Scientist: The target is a bacterial ester cyclase: MSVEENIKTVKKFYRLIEENKYDEVKNLCHPDFKFYSQVDTPLNSEQFIVQEKGHMDAFPGFTMRIHEIFARDDKVACYLIFEGVQTREFLGHPASGRKVRFSLMFMITLKDGKYIEKRAHYNTADILRLILPSNSGHAAK

The starting nanobody, numbered sequentially along its chain, is: QLQLVESGGGLVQAGGSMRLSCAASRNLINYVTGWHRQAPGKQRELVAKIYEDFIYYADSVKGRFTISRDNTKNTVYLQMNSLKVEDTAVYYCAAIHVFIHERYWGQGTQVTVSS

Colleague: Every structure and binding effect here is computed rather than measured.

Scientist: The first trial is F99Q in CDR3. The binder's phenylalanine lies against target S37, Q38, V39 and Y122, and its backbone hydrogen-bonds to Q51. What happens?

Colleague: Predicted affinity rises, and the replacement is kept. Glutamine hydrogen-bonds to target S37 and touches L43 and Q51, so an amide may suit this partly polar patch better than a ring.

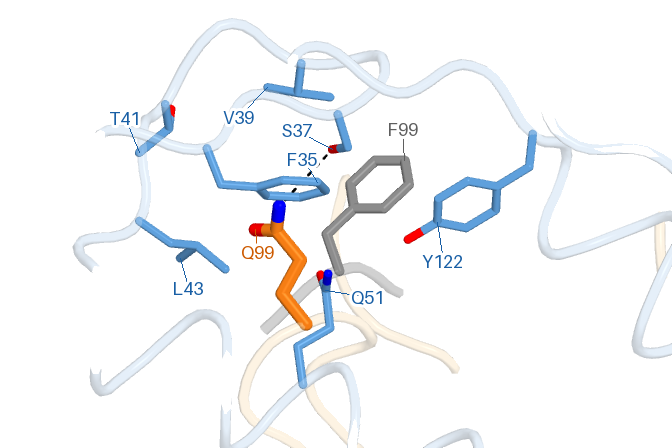
F99Q near target S37, L43 and Q51, with the old side chain gray, the new one orange and target residues blue. Each close-up shows one of several predicted models, with close polar atoms joined by dashes; some don't hold up in repeat predictions, and the text doesn't count them.

Scientist: What about I96V/H101L? Both old CDR3 residues touch target L91, and the histidine also meets G54 and hydrogen-bonds to H55.

Colleague: The predicted effect is neutral, and neither is adopted. Valine still reaches target L91, while leucine meets G54 and H55 without the hydrogen bond. Their separate effects are unknown.

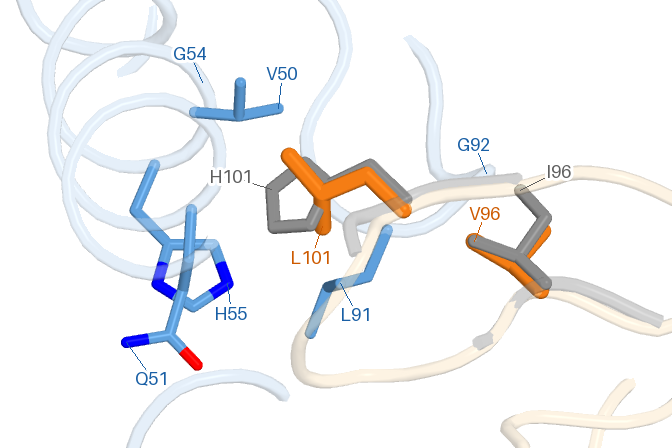
I96V/H101L near target G54, H55 and L91.

Scientist: In CDR2, binder I55 rests against target A139. What does I55V do?

Colleague: Predicted affinity holds level, so isoleucine stays. Valine contacts target H138 and A139, suggesting that the extra carbon is dispensable.

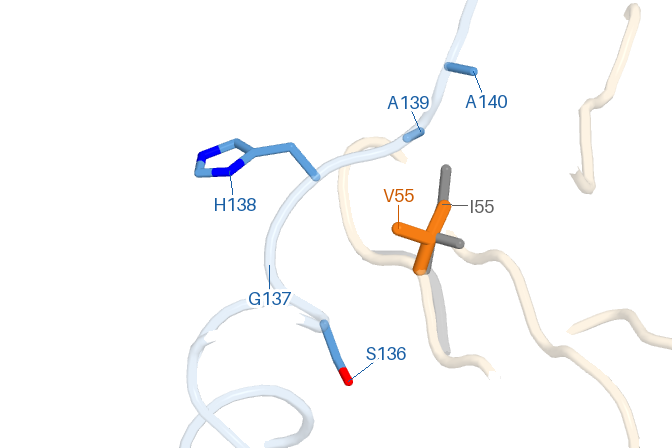
I55V beside target H138 and A139.

Scientist: And I96L alone, at the contact with target L91?

Colleague: It is inferior by the score and is dropped. Leucine touches the same residue, so that contact doesn't explain the loss. Perhaps the position prefers branching near the backbone, as in isoleucine and valine.

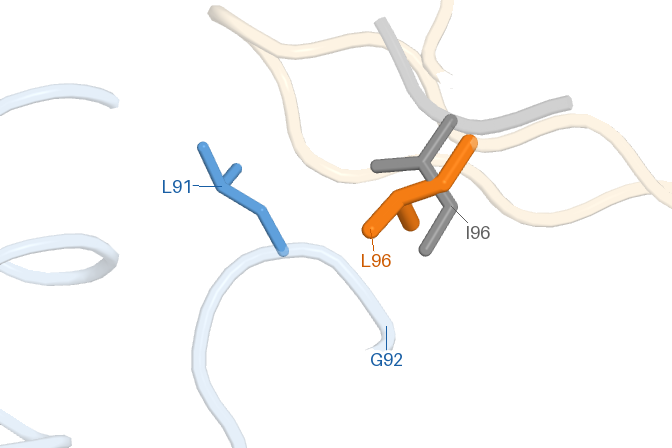
I96L beside target L91 and G92.

Scientist: Binder Y51, in CDR2, lies along a target helix at T124, A125 and L128. How does Y51W fare?

Colleague: Predicted affinity falls sharply, so tyrosine remains. The variant cannot be placed reliably on the target. The larger ring may not fit against the helix.

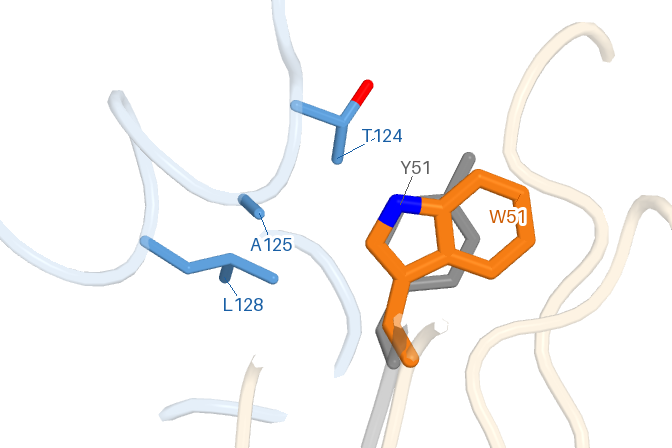
Y51W with target T124, A125 and L128.

Scientist: What about I55W, where isoleucine meets target A139?

Colleague: The predicted effect is negative, and it is set aside. Tryptophan contacts target S136 and G137 instead. Since valine is tolerated, bulk may be the difficulty beside this loop.

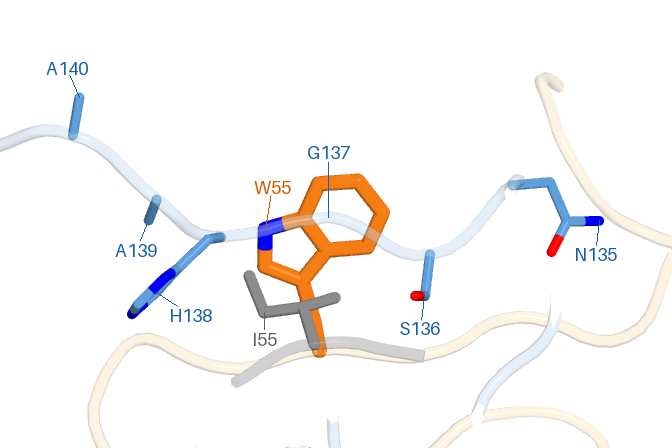
I55W near target S136, G137 and A139.

Scientist: In CDR3, binder I100 only grazes target L43 and V50. What comes of I100L?

Colleague: It is superior by the score and joins F99Q in the best design so far. Leucine settles against target Q47, and binder Q99 switches its hydrogen bond from target S37 to Q51. Leucine's shape probably reaches the helix better.

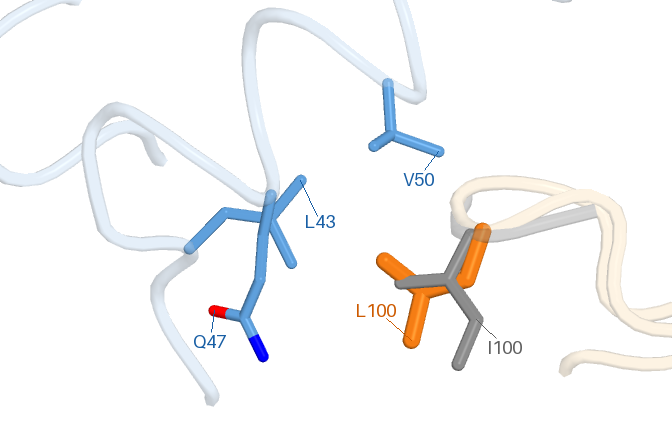
I100L among target L43, Q47 and V50.

Scientist: Binder H101 touches target G54 and L91 and hydrogen-bonds to H55. What does H101R give?

Colleague: A large fall in predicted affinity, so histidine stays. Arginine meets target G54 and H55 but loses the hydrogen bond and L91. Leucine loses those too in the neutral I96V/H101L trial, so arginine's length or charge is the likelier cause.

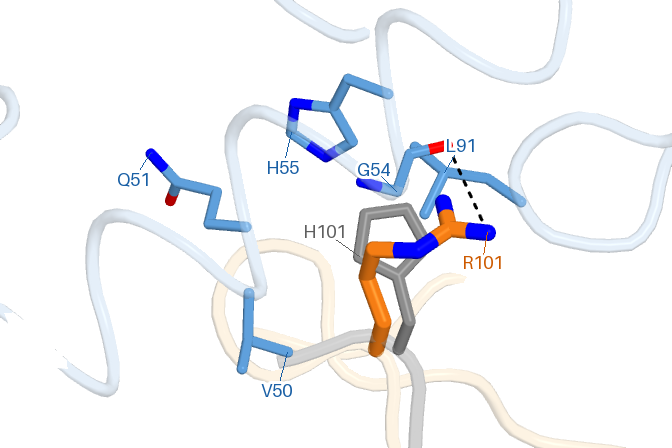
H101R near target G54, H55 and L91.

Scientist: And L100K, replacing the leucine against target Q47?

Colleague: Predicted affinity falls, and leucine is retained. Lysine loses that contact and merely brushes target V50. A flexible, charged chain probably sits less snugly here.

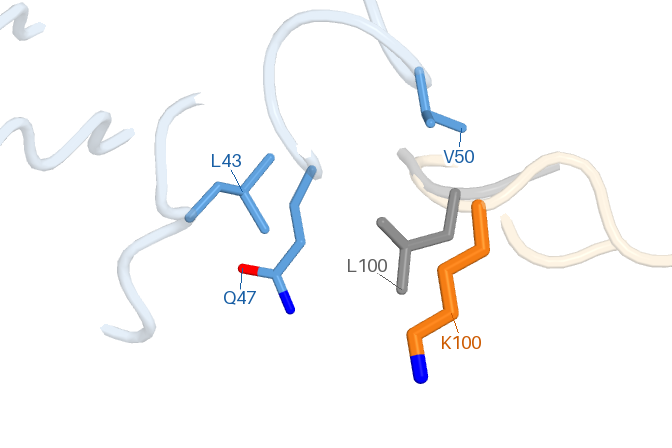
L100K among target L43, Q47 and V50.

Scientist: How about Y51A, at the tyrosine touching target T124, A125 and L128?

Colleague: The predicted effect is strongly negative, and it is discarded. Alanine makes no lasting contact with the target, which suggests that the ring's coverage of the helix matters.

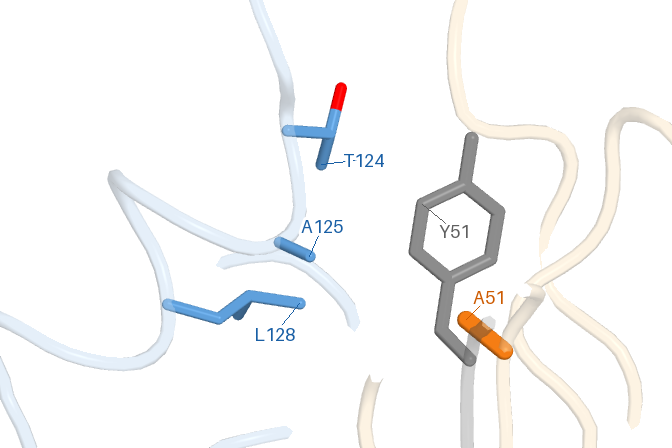
Y51A with target T124, A125 and L128.

Scientist: Binder Y56, also in CDR2, leans on target H93 and L132. What happens with Y56T?

Colleague: It is far inferior by the score and is not kept. No dependable arrangement of the complex emerges. Threonine may be too short to span those residues.

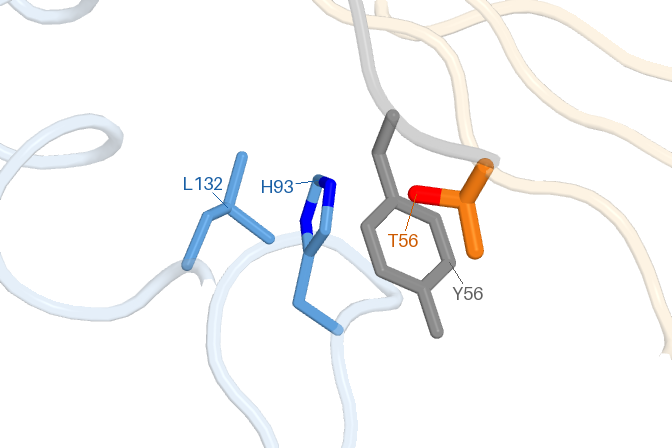
Y56T with target H93 and L132.

Scientist: Next is Y51R/F54P. The tyrosine covers target T124, A125 and L128, and the phenylalanine covers A125, L128, R129 and L132.

Colleague: Predicted affinity falls steeply, so both rings stay. The binder's placement is uncertain. Losing the rings could strip away hydrophobic contact, and proline could distort CDR2, but the blame cannot be divided.

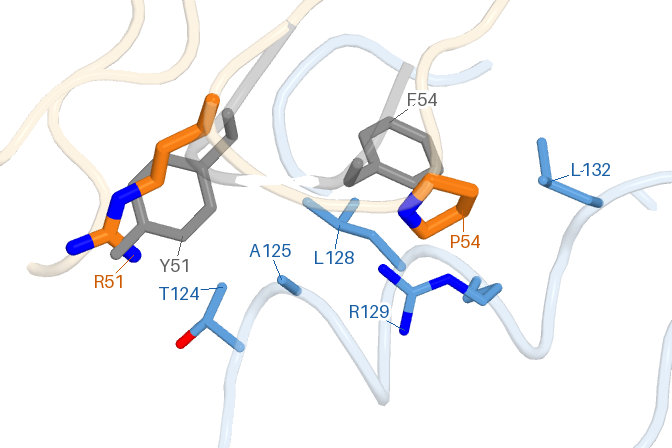
Y51R/F54P laid onto the earlier design's pose, near target A125, L128 and L132.

Scientist: And Y51R/R103G? That changes the same tyrosine and the CDR3 arginine that forms a salt bridge with target E89.

Colleague: The predicted effect is strongly negative, and neither is carried forward. The new contacts cannot be established. Loss of the ring, the salt bridge or both could be responsible.

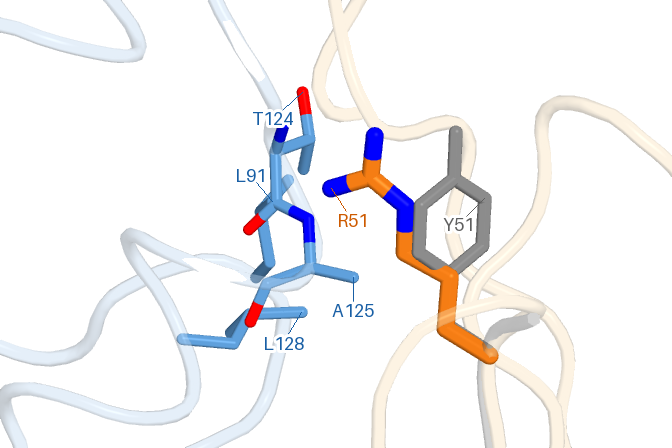
Y51R from this pair, laid onto the earlier design's pose, near target T124, A125 and L128.

Scientist: What about D53K/Y56F in CDR2? The aspartate forms a salt bridge with target R129, and the tyrosine touches H93 and L132.

Colleague: The pair is inferior by the score and is dropped. Phenylalanine preserves the ring's contacts, while lysine has only a backbone hydrogen bond to target R129. The charge reversal is the likelier cause, though no variant isolates it.

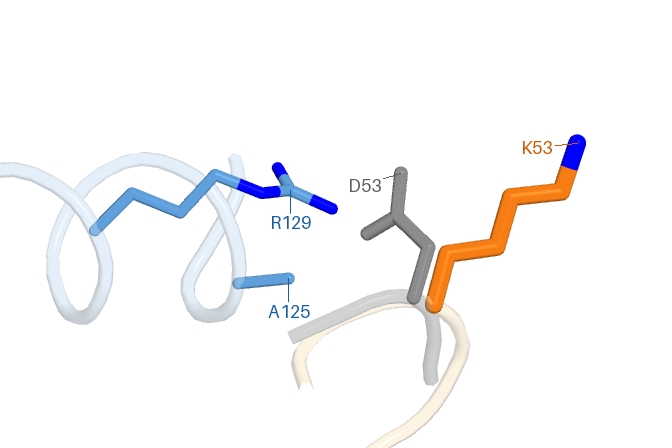
D53K from this pair, near target A125 and R129.

Scientist: Then K49L/F54W, also in CDR2. The lysine hydrogen-bonds to the backbone of target L91 and G92 and touches H93. The phenylalanine meets target A125, L128, R129 and L132.

Colleague: Predicted affinity rises greatly, and both enter the best design so far. Leucine lies against target G92 and H93. Tryptophan contacts target H93, L128, R129 and L132 and hydrogen-bonds to the L128 backbone. Binder L46 and Y56 also gain contact with target P94. Broader nonpolar contact and the indole's hydrogen bond may both help, but neither replacement can be credited alone.

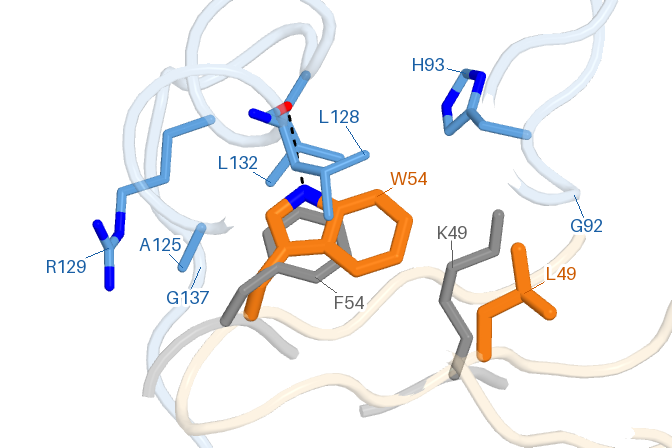
K49L/F54W near target G92, H93, L128 and L132.

Scientist: On that background, what does Y51S do at the contact with target T124, A125 and L128?

Colleague: It is far inferior by the score, so tyrosine stays. The modelled complex is unreliable. Like alanine, serine is probably too small to cover the helix.

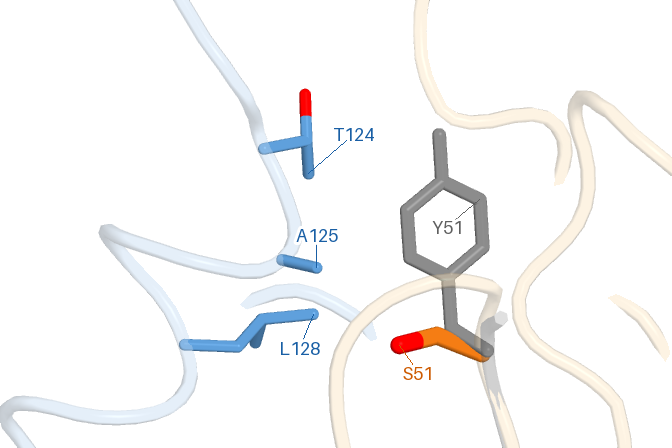
Y51S laid onto the earlier design's pose, near target T124, A125 and L128.

Scientist: Binder V98, in CDR3, touches target L91 and T124. How does V98Q fare?

Colleague: Predicted affinity falls a long way, and valine is retained. There is no trustworthy placement to inspect, but a longer, polar side chain may fit poorly beside the target's leucine.

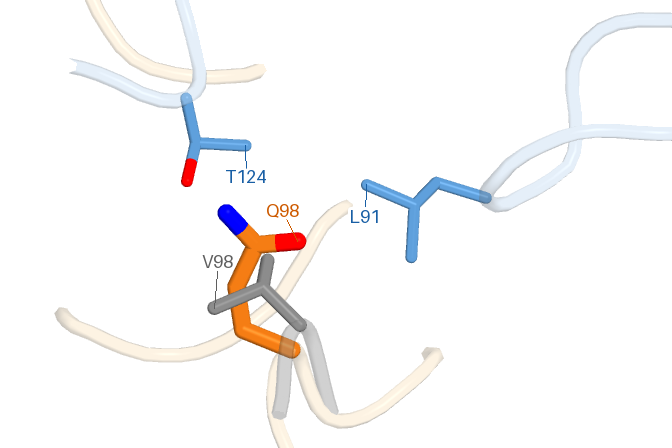
V98Q laid onto the earlier design's pose, near target L91 and T124.

Scientist: And R103K, at the salt bridge with target E89?

Colleague: Predicted affinity is essentially unchanged, so arginine stays. Lysine forms the same bridge, suggesting that either positive side chain serves.

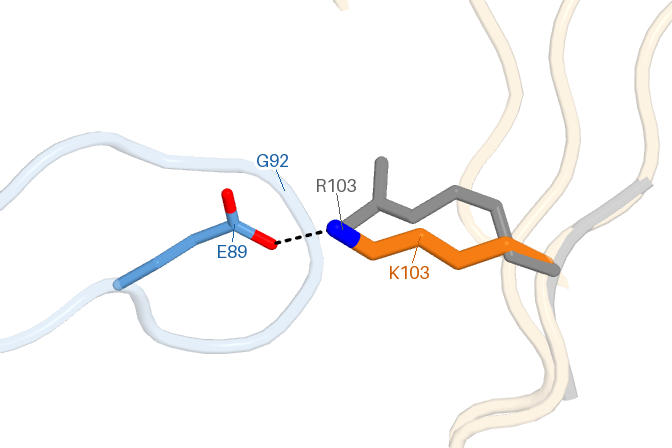
R103K near target E89 and G92.

Scientist: Which design is best overall?

Colleague: The one carrying K49L/F54W/F99Q/I100L. It is far superior to the start by the score, and its interface is confidently predicted: QLQLVESGGGLVQAGGSMRLSCAASRNLINYVTGWHRQAPGKQRELVALIYEDWIYYADSVKGRFTISRDNTKNTVYLQMNSLKVEDTAVYYCAAIHVQLHERYWGQGTQVTVSS

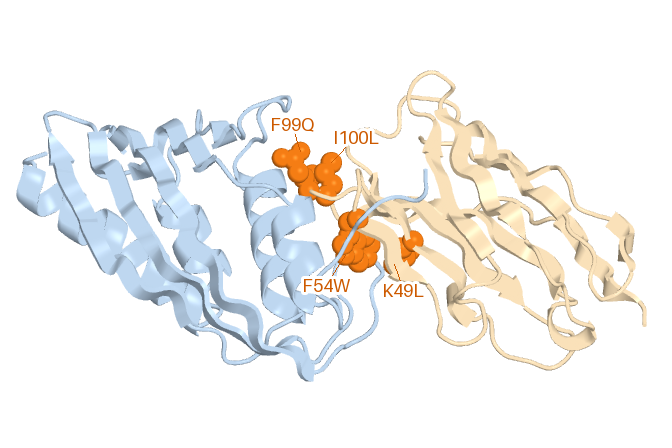
The whole complex, with the target pale blue, the binder pale orange and the side chains changed from the start as orange spheres.

Scientist: So what does this target want from a binder?

Colleague: The predictions favor aromatic CDR2 side chains against the target surface from T124 to L132 and the H93 loop. That means tyrosine at binder position 51, a ring at 56, and W54 together with L49. They also favor isoleucine or valine at 55, and probably an acidic residue at 53 facing target R129.

In CDR3, they favor compact hydrophobic residues at 96 and 98 beside target L91, glutamine at 99 near target Q51, and leucine at 100 against target Q47. Histidine suits binder position 101, and either arginine or lysine at 103 can pair with target E89.

They disfavor shrinking or enlarging binder Y51, as well as tryptophan at 55, threonine at 56, leucine at 96, glutamine at 98, and long, positively charged side chains at 100 or 101.